How does a nanobody grip a helical surface on which oily side chains lie among charged ones? That is the chemical problem posed by this site on a DUF2564 domain-containing protein, where covering the nonpolar patches also means accommodating nearby groups that prefer water. All structures and binding outcomes here come from a structure prediction model, not from measurement.

Target sequence, possibly a single domain of the protein: MSYEDGYKNLEQIELAIKAAQHMVGQATHSMDSEQLQAATAALEQAETQFKQALAYQGNIDEAFFAHSSALLDQATHQLEEAQDDYR

Starting nanobody: QVQLQESGGGLVQAGGSLKLSCTASGLISDLFAVGWFRQIARKKREFVASIFTRGGITNYLDSVKGRFIISRDDAKNTLYLQMNSLKPEDTAVYYCAASNSIIPLRRESRVDYWGQGTQVTVSS

In silico complex, binder last:
Amino acid sequence: MSYEDGYKNLEQIELAIKAAQHMVGQATHSMDSEQLQAATAALEQAETQFKQALAYQGNIDEAFFAHSSALLDQATHQLEEAQDDYR
Amino acid sequence: QVQLQESGGGLVQAGGSLKLSCTASGLISDLFAVGWFRQIARKKREFVASIFTRGGITNYLDSVKGRFIISRDDAKNTLYLQMNSLKPEDTAVYYCAASNSIIPLRRESRVDYWGQGTQVTVSS
């Protein structure tokens, strides 16, 4: 990817993270097993897009990385906490 | 596939220090997160410390903050855990761990690669 594709990838990453956060919120509210699985998949997709952007750009703004990592961590933690009682 | 190898464990008196090292078969800088977990006898492995390879953001188990320092030396392709002011409750097998996740490495379930472990024994 070029530097211009890297800029578009950042916007796509933000959208994917927001979508994943929303799906986690819905899934943990409902505790529906299909919604929990979909939320897991959305988190994985957001992370995959981020990793692809890192691989092509070599560096991403540290503030964007820290913010994005924190949002995904929060959503993943929320999802994992909701599911721990099912183990 | 990444292979991790720890070293630097041993027996130390309470109040003492040890420095653990971890090397990888590939570049540590190519991983997203690297860190340390420990297994105290008959318990699940617990998170100790982690560092992101980008930006150097660190996370620590609350009980080790201020005593343990995680660091990397990319030129030596080595991850370190400096353990100071050791207590008997720090006695455990310490594992180097790595993940391909941009999510902070805090849970055993997020680990993609484990080392073999190195014993740290802190005598009273």

Residues are numbered sequentially along each chain, not by an antibody scheme. In the starting model, the binder's CDR1 loop places Phe32 against target Lys51, while CDR2 meets target Leu54, Phe65 and Ala66. The binder's CDR3, which includes positions 100 to 110, reaches target Phe50 and Leu72 and the acidic Glu47, Asp73 and Glu80. Each trial makes one or more swaps in the current lead, the best design so far, and is judged against it.

Problem: Binder Ile103 rests against target Leu72 and Asp73. What does the swap I103M do?

Solution: It outperforms the starting design in silico by a wide margin and becomes the current lead. Met103 keeps those contacts and reaches target Thr76. Binder Pro104 now meets target Ala70, and binder Arg110 bonds to both the side chain and backbone of target Asp73, although salt bridges from binder Arg106 to Asp73 and binder Arg107 to target Glu80 disappear. The flexible, unbranched methionine may let the whole loop settle differently.

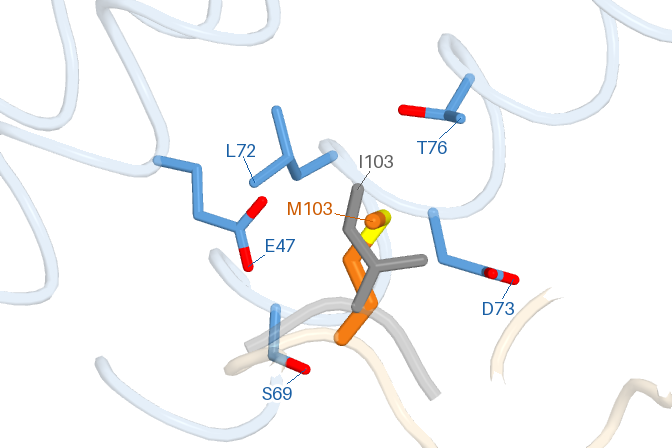
I103M beside target Leu72, Asp73 and Thr76, with the old side chain gray, the new one orange and target residues blue. The close-ups each come from a single predicted structure, whose polar contacts are dashed; the text follows the consensus of the predictions, so the two can differ.

Problem: Binder Arg107 forms a salt bridge with target Asp73 and a hydrogen bond with His77, while binder Arg110 bridges to target Asp73 and Glu80. How does R107Q/R110N fare?

Solution: It comes out far behind in the prediction and is dropped, with no reliable placement on the target. Neutral amides cannot form salt bridges, so lost positive charge is a likely cause, though the two swaps cannot be judged separately.

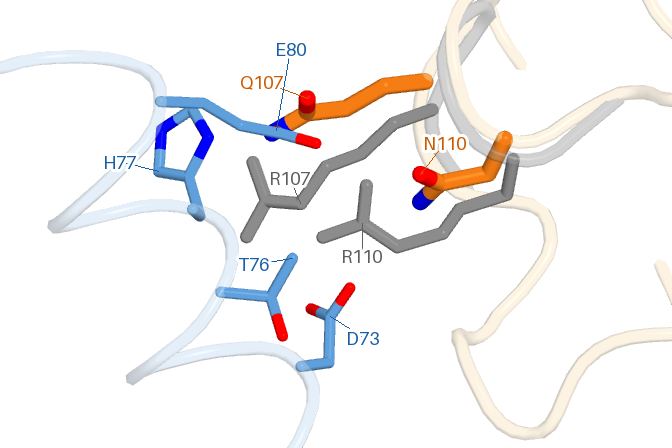
R107Q/R110N laid onto the earlier design's pose, near target Asp73, Thr76, His77 and Glu80.

Problem: Binder Ser101 hydrogen-bonds to target Glu47, and binder Met103 lies against target Leu72, Asp73 and Thr76. What follows from S101F/M103P?

Solution: The pair underperforms badly in silico, and the current lead stays. No dependable complex emerges. Phenylalanine replaces a small hydroxyl-bearing side chain with a bulky ring, while proline shortens the reach and constrains the backbone; either could be responsible.

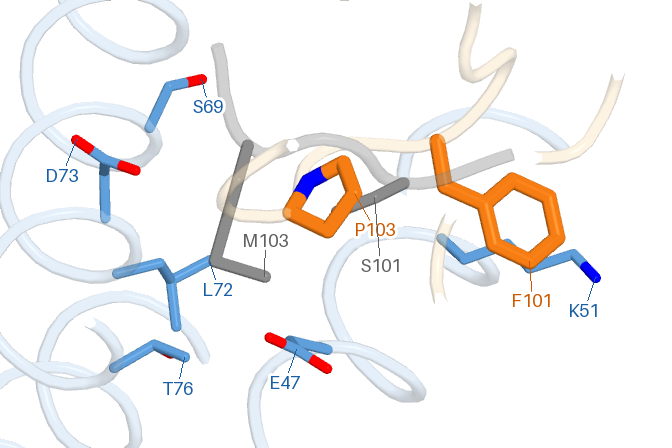
S101F/M103P with target Glu47, Lys51, Leu72, Asp73 and Thr76.

Problem: Binder Ser109 only grazes target Glu80. What is the effect of S109T?

Solution: The prediction is about level, so serine stays. Threonine also just brushes Glu80. Elsewhere, binder Ile102 gains packing with target Ser69, and binder Ile57 loses it with target Glu62. An extra methyl group probably matters little at so light a contact.

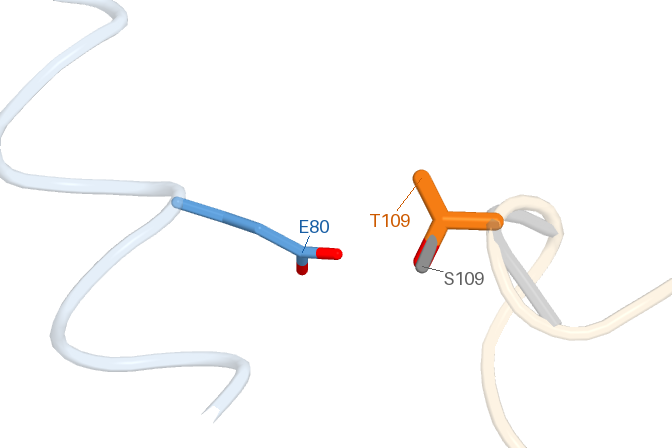
S109T next to target Glu80.

Problem: Binder Arg107 pairs with target Asp73 and both leans on and hydrogen-bonds to target His77. What happens with R107P?

Solution: This trial falls far behind in the prediction, yields no trustworthy pose and is discarded. The single swap points to Arg107 as important, although proline may distort the loop as well as remove its charge.

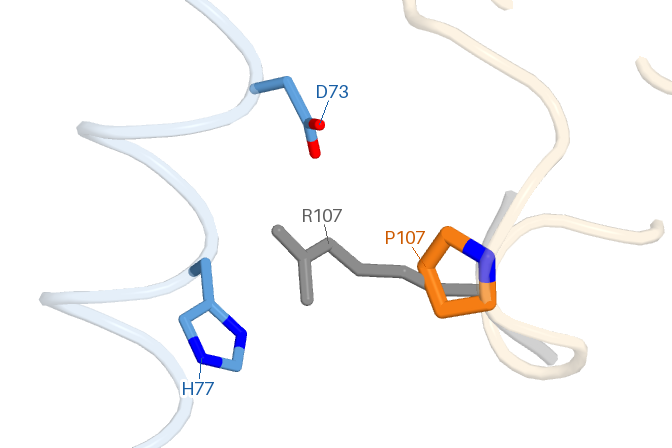
R107P beside target Asp73 and His77.

Problem: Binder Phe32 sits against target Lys51 and Leu54, and binder Asn100 makes a backbone hydrogen bond to that lysine. How does F32Y/N100R compare?

Solution: It comes out ahead in the prediction, and both swaps enter the current lead. Tyr32 and Arg100 make the same contacts as their predecessors, so contacts do not explain the gain. Added positive charge might suit this acidic target, but neither swap can be credited alone.

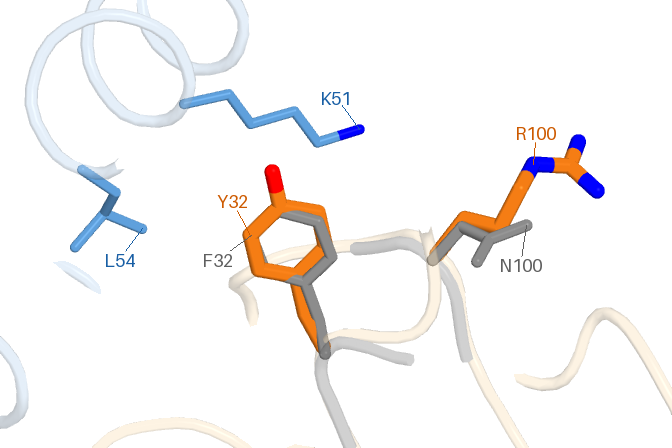
F32Y/N100R with target Lys51 and Leu54.

Problem: In CDR2, binder Arg54 skims target Leu54 and Phe65. Where does R54I leave the design?

Solution: It roughly ties in silico and is not adopted. Ile54 lightly touches the same residues and target Ile60, while binder Ile102 takes over from binder Ile57 against target Phe65. Neither side chain at position 54 seems to engage firmly here.

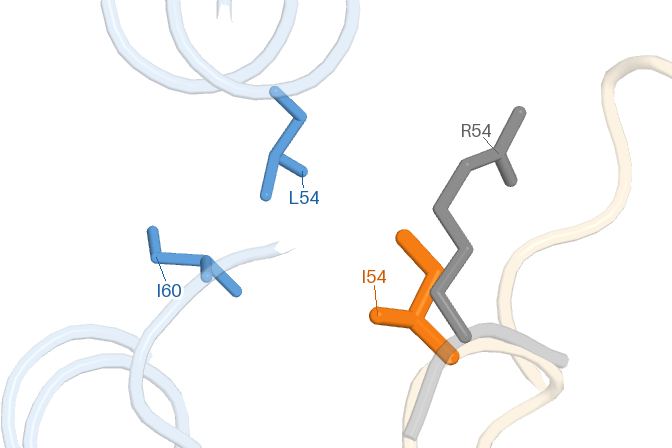
R54I near target Leu54 and Ile60.

Problem: Binder Met103 covers target Leu72, Asp73 and Thr76. With Tyr32 and Arg100 now in the binder, what does the reversal M103I do?

Solution: It underperforms heavily in silico, so methionine remains. Ile103 touches the same residues, Thr76 included, so reaching Thr76 cannot by itself explain methionine's advantage. However, binder Arg110 loses its bonds to target Asp73, binder Pro104 leaves target Ala70, and the original salt bridges of binder Arg106 and Arg107 return. This suggests that position 103 influences how its neighbors sit.

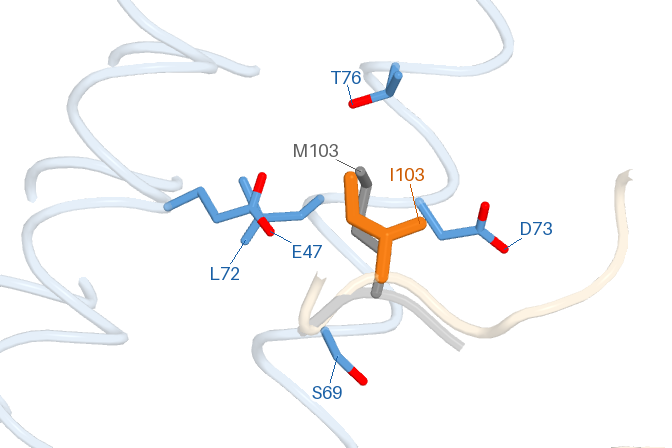
M103I against target Leu72, Asp73 and Thr76.

Problem: Binder Ile102 nestles among target Glu47, Phe50, Lys51 and Leu72, with backbone hydrogen bonds to Glu47 and Ser69. Binder Arg107 holds target Asp73 and His77. What comes of I102D/R107Y?

Solution: The variant lands far behind in the prediction, without a credible pose, and is set aside. Aspartate would bring negative charge into a partly oily spot beside target Glu47, and tyrosine cannot keep the salt bridge. Both are plausible costs.

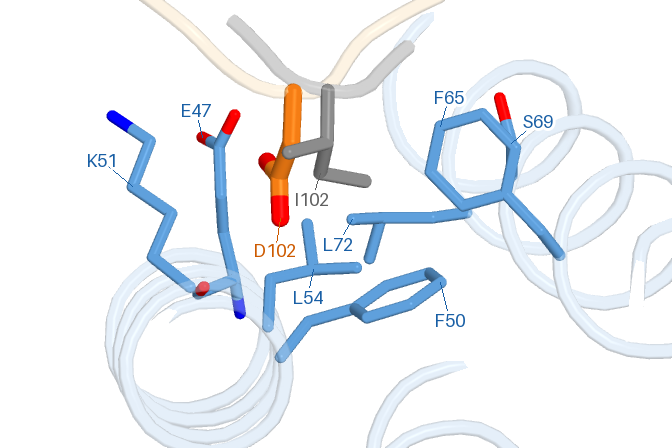
I102D laid onto the earlier design's pose, among target Glu47, Phe50, Lys51 and Leu72.

Problem: Binder Ser101 and Ile102 both hydrogen-bond to target Glu47, and the isoleucine also lies against target Phe50, Lys51 and Leu72. How does S101H/I102M perform?

Solution: In silico it underperforms by a large margin, leaving the current lead unchanged. Its position on the target is uncertain. A larger ring and a longer chain may crowd this stretch of the loop, but their effects are not separated.

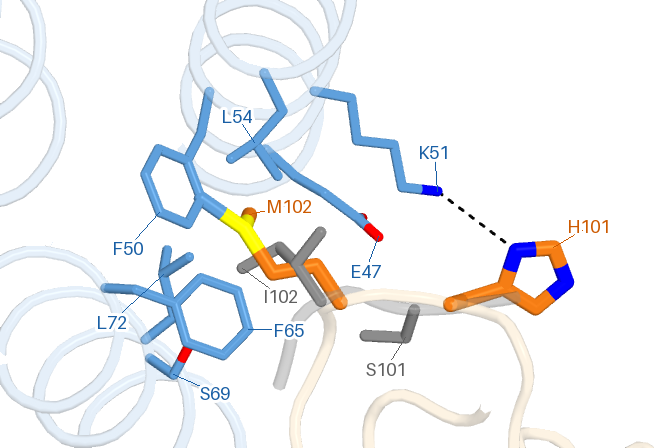
S101H/I102M with target Glu47, Phe50, Lys51 and Leu72.

Problem: Binder Tyr32 contacts target Lys51 and Leu54, while binder Arg107 engages target Asp73 and His77. What does Y32N/R107L bring?

Solution: The prediction puts it far behind, with no convincing docked arrangement, and it is rejected. Asparagine gives up an aromatic surface, and leucine gives up charge and hydrogen bonding. The result fits the other losses of Arg107, so it says little about Tyr32 alone.

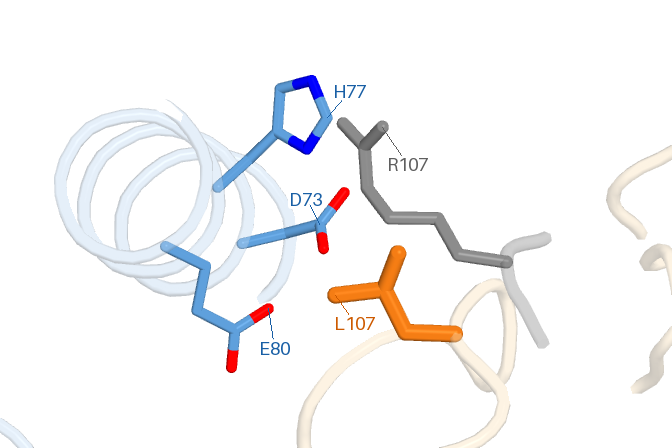
R107L near target Asp73, His77 and Glu80.

Problem: Binder Met103 stretches across target Leu72, Asp73 and Thr76. What if the swap is M103N?

Solution: It comes out far behind in the prediction and is not kept. Asn103 retains only the contact with Asp73, and among other shifts, binder Ser101 loses its hydrogen bond to target Glu47. A short polar amide is probably a poor partner for the nonpolar surfaces of target Leu72 and Thr76.

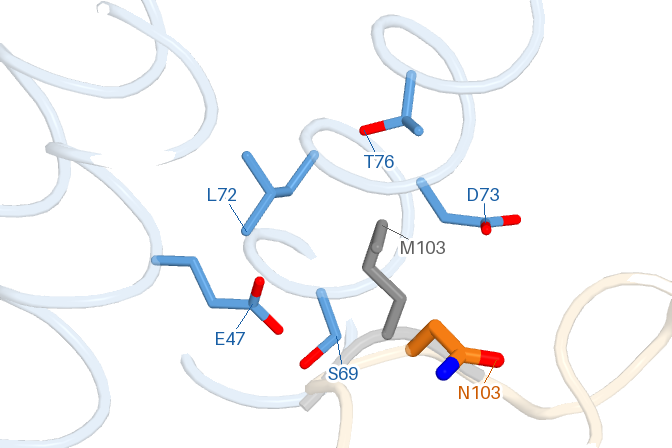
M103N beside target Leu72, Asp73 and Thr76.

Problem: Binder Phe52 meets target Phe65, and binder Met103 meets target Leu72, Asp73 and Thr76. How does F52Y/M103I turn out?

Solution: This combination strongly underperforms in silico, and the current lead stands. Both new residues keep the old partners, but binder Pro104 again leaves target Ala70, and binder Arg110 loses its hydrogen bond to the backbone of target Asp73. Since M103I alone causes a large setback, the tyrosine need not be at fault.

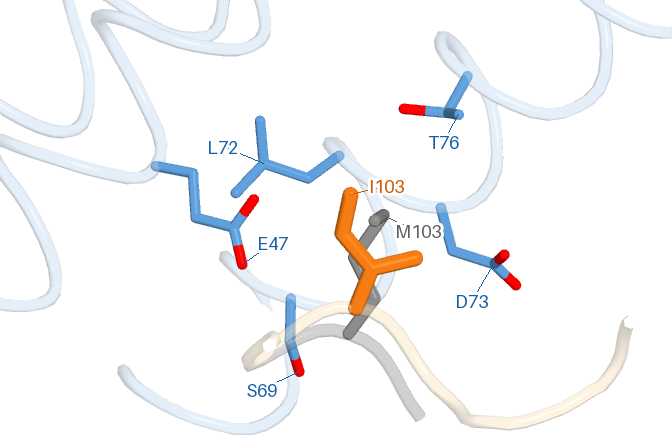
M103I with target Ser69, Leu72, Asp73 and Thr76.

Problem: Binder Arg100 contacts target Lys51 through a backbone hydrogen bond. What is the result of R100W?

Solution: Tryptophan comes out far behind in the prediction, and arginine is retained. The variant cannot be placed reliably, and the old backbone contact does not explain why. The bulky ring may disturb the loop's shape, or the lost charge may contribute.

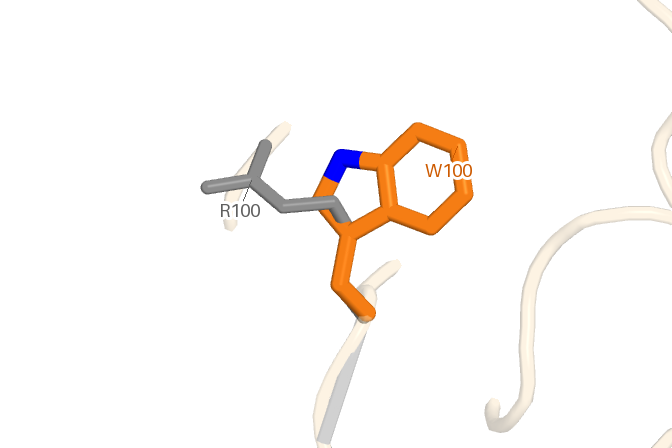
R100W, with no target residue close enough to be drawn.

Problem: Binder Arg54 makes only glancing contact with target Leu54 and Phe65. What does R54K change?

Solution: The two designs run about even in silico, so the current lead is kept. Lys54 has no consistent target contact, which suggests that the arginine's light touch contributes little.

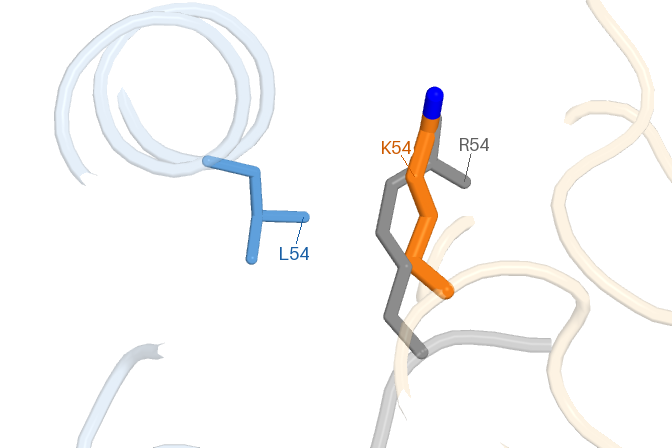
R54K near target Leu54.

Problem: Binder Ile102 fits against target Glu47, Phe50, Lys51 and Leu72, with backbone bonds to target Glu47 and Ser69. How does I102V fare?

Solution: It outperforms the current lead in silico and replaces it. Val102 preserves the backbone bonds and most of the packing but no longer reaches Leu72, and binder Pro104 loses target Ala70. These losses do not explain an improvement; perhaps the smaller branched side chain fits with less strain.

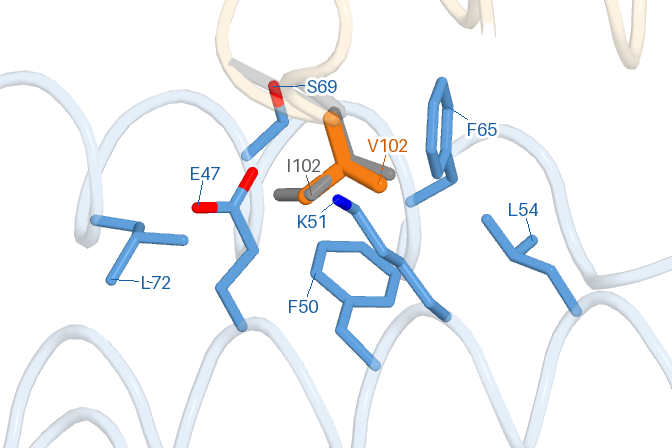
I102V among target Glu47, Phe50, Lys51, Ser69 and Leu72.

Problem: With Val102 in the binder, its Arg54 still just brushes target Leu54 and Phe65. What does R54I do in this setting?

Solution: Here it comes out behind in the prediction and is dropped. Ile54 now presses against both residues, and binder Arg106 gains a salt bridge to target Asp73. Yet binder Ser109 loses its hydrogen bond to target Glu80, and binder Arg110 lets go of target Thr76 and the Asp73 backbone. Closer packing in CDR2 may come at the expense of CDR3.

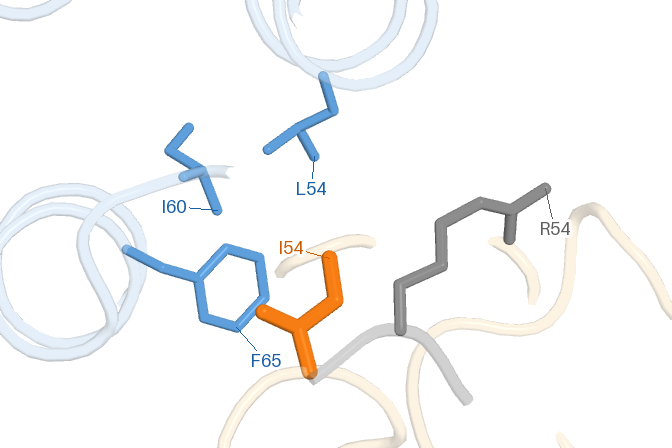
R54I beside target Leu54, Ile60 and Phe65.

The best design overall carries F32Y/N100R/I102V/I103M. It far outperforms the starting nanobody in silico, and its interface is predicted with moderate confidence.

Final sequence: QVQLQESGGGLVQAGGSLKLSCTASGLISDLYAVGWFRQIARKKREFVASIFTRGGITNYLDSVKGRFIISRDDAKNTLYLQMNSLKPEDTAVYYCAASRSVMPLRRESRVDYWGQGTQVTVSS

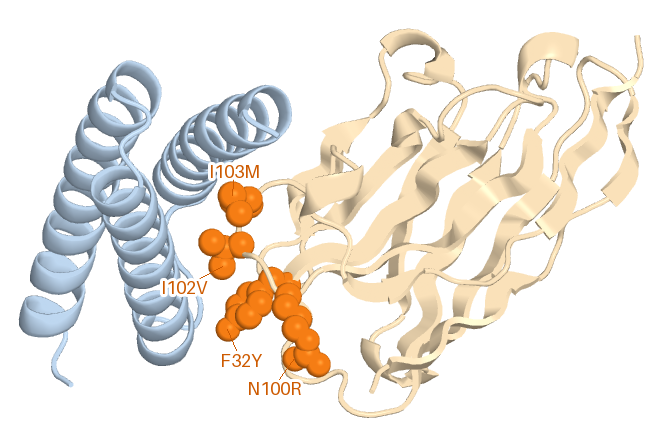
The whole final complex, with the target pale blue, the binder pale orange and side chains that differ from the start as orange spheres.

What, then, does this target want from a binder? The predictions favor a CDR3 that combines well-fitted nonpolar side chains with positive charge. At binder position 102 they favor compact valine against target Phe50 and Lys51, with backbone bonds to target Glu47 and Ser69. At 103 they favor long, flexible methionine across target Leu72, Asp73 and Thr76. Binder Arg107 and Arg110 complement target Asp73, His77 and Glu80, though only Arg107 is tested alone. Small binder serines at 101 and 109 supply hydrogen bonds to the target's glutamates.

Around this core, the favored design sets binder Tyr32 and Arg100, which arrive only as a pair, at target Lys51, and binder Phe52 and Ile57 on target Phe65. Light contacts tolerate conservative swaps, such as lysine at binder position 54 or threonine at 109.

The predictions argue against stripping the charge from binder positions 107 and 110, against isoleucine or asparagine at 103, and against tryptophan at 100. Bulky residues at 101 and aspartate or methionine at 102 are also suspect, though seen only in paired swaps. Extra packing, as with isoleucine at 54, is not favored when the CDR3 contacts along the acidic patch loosen with it.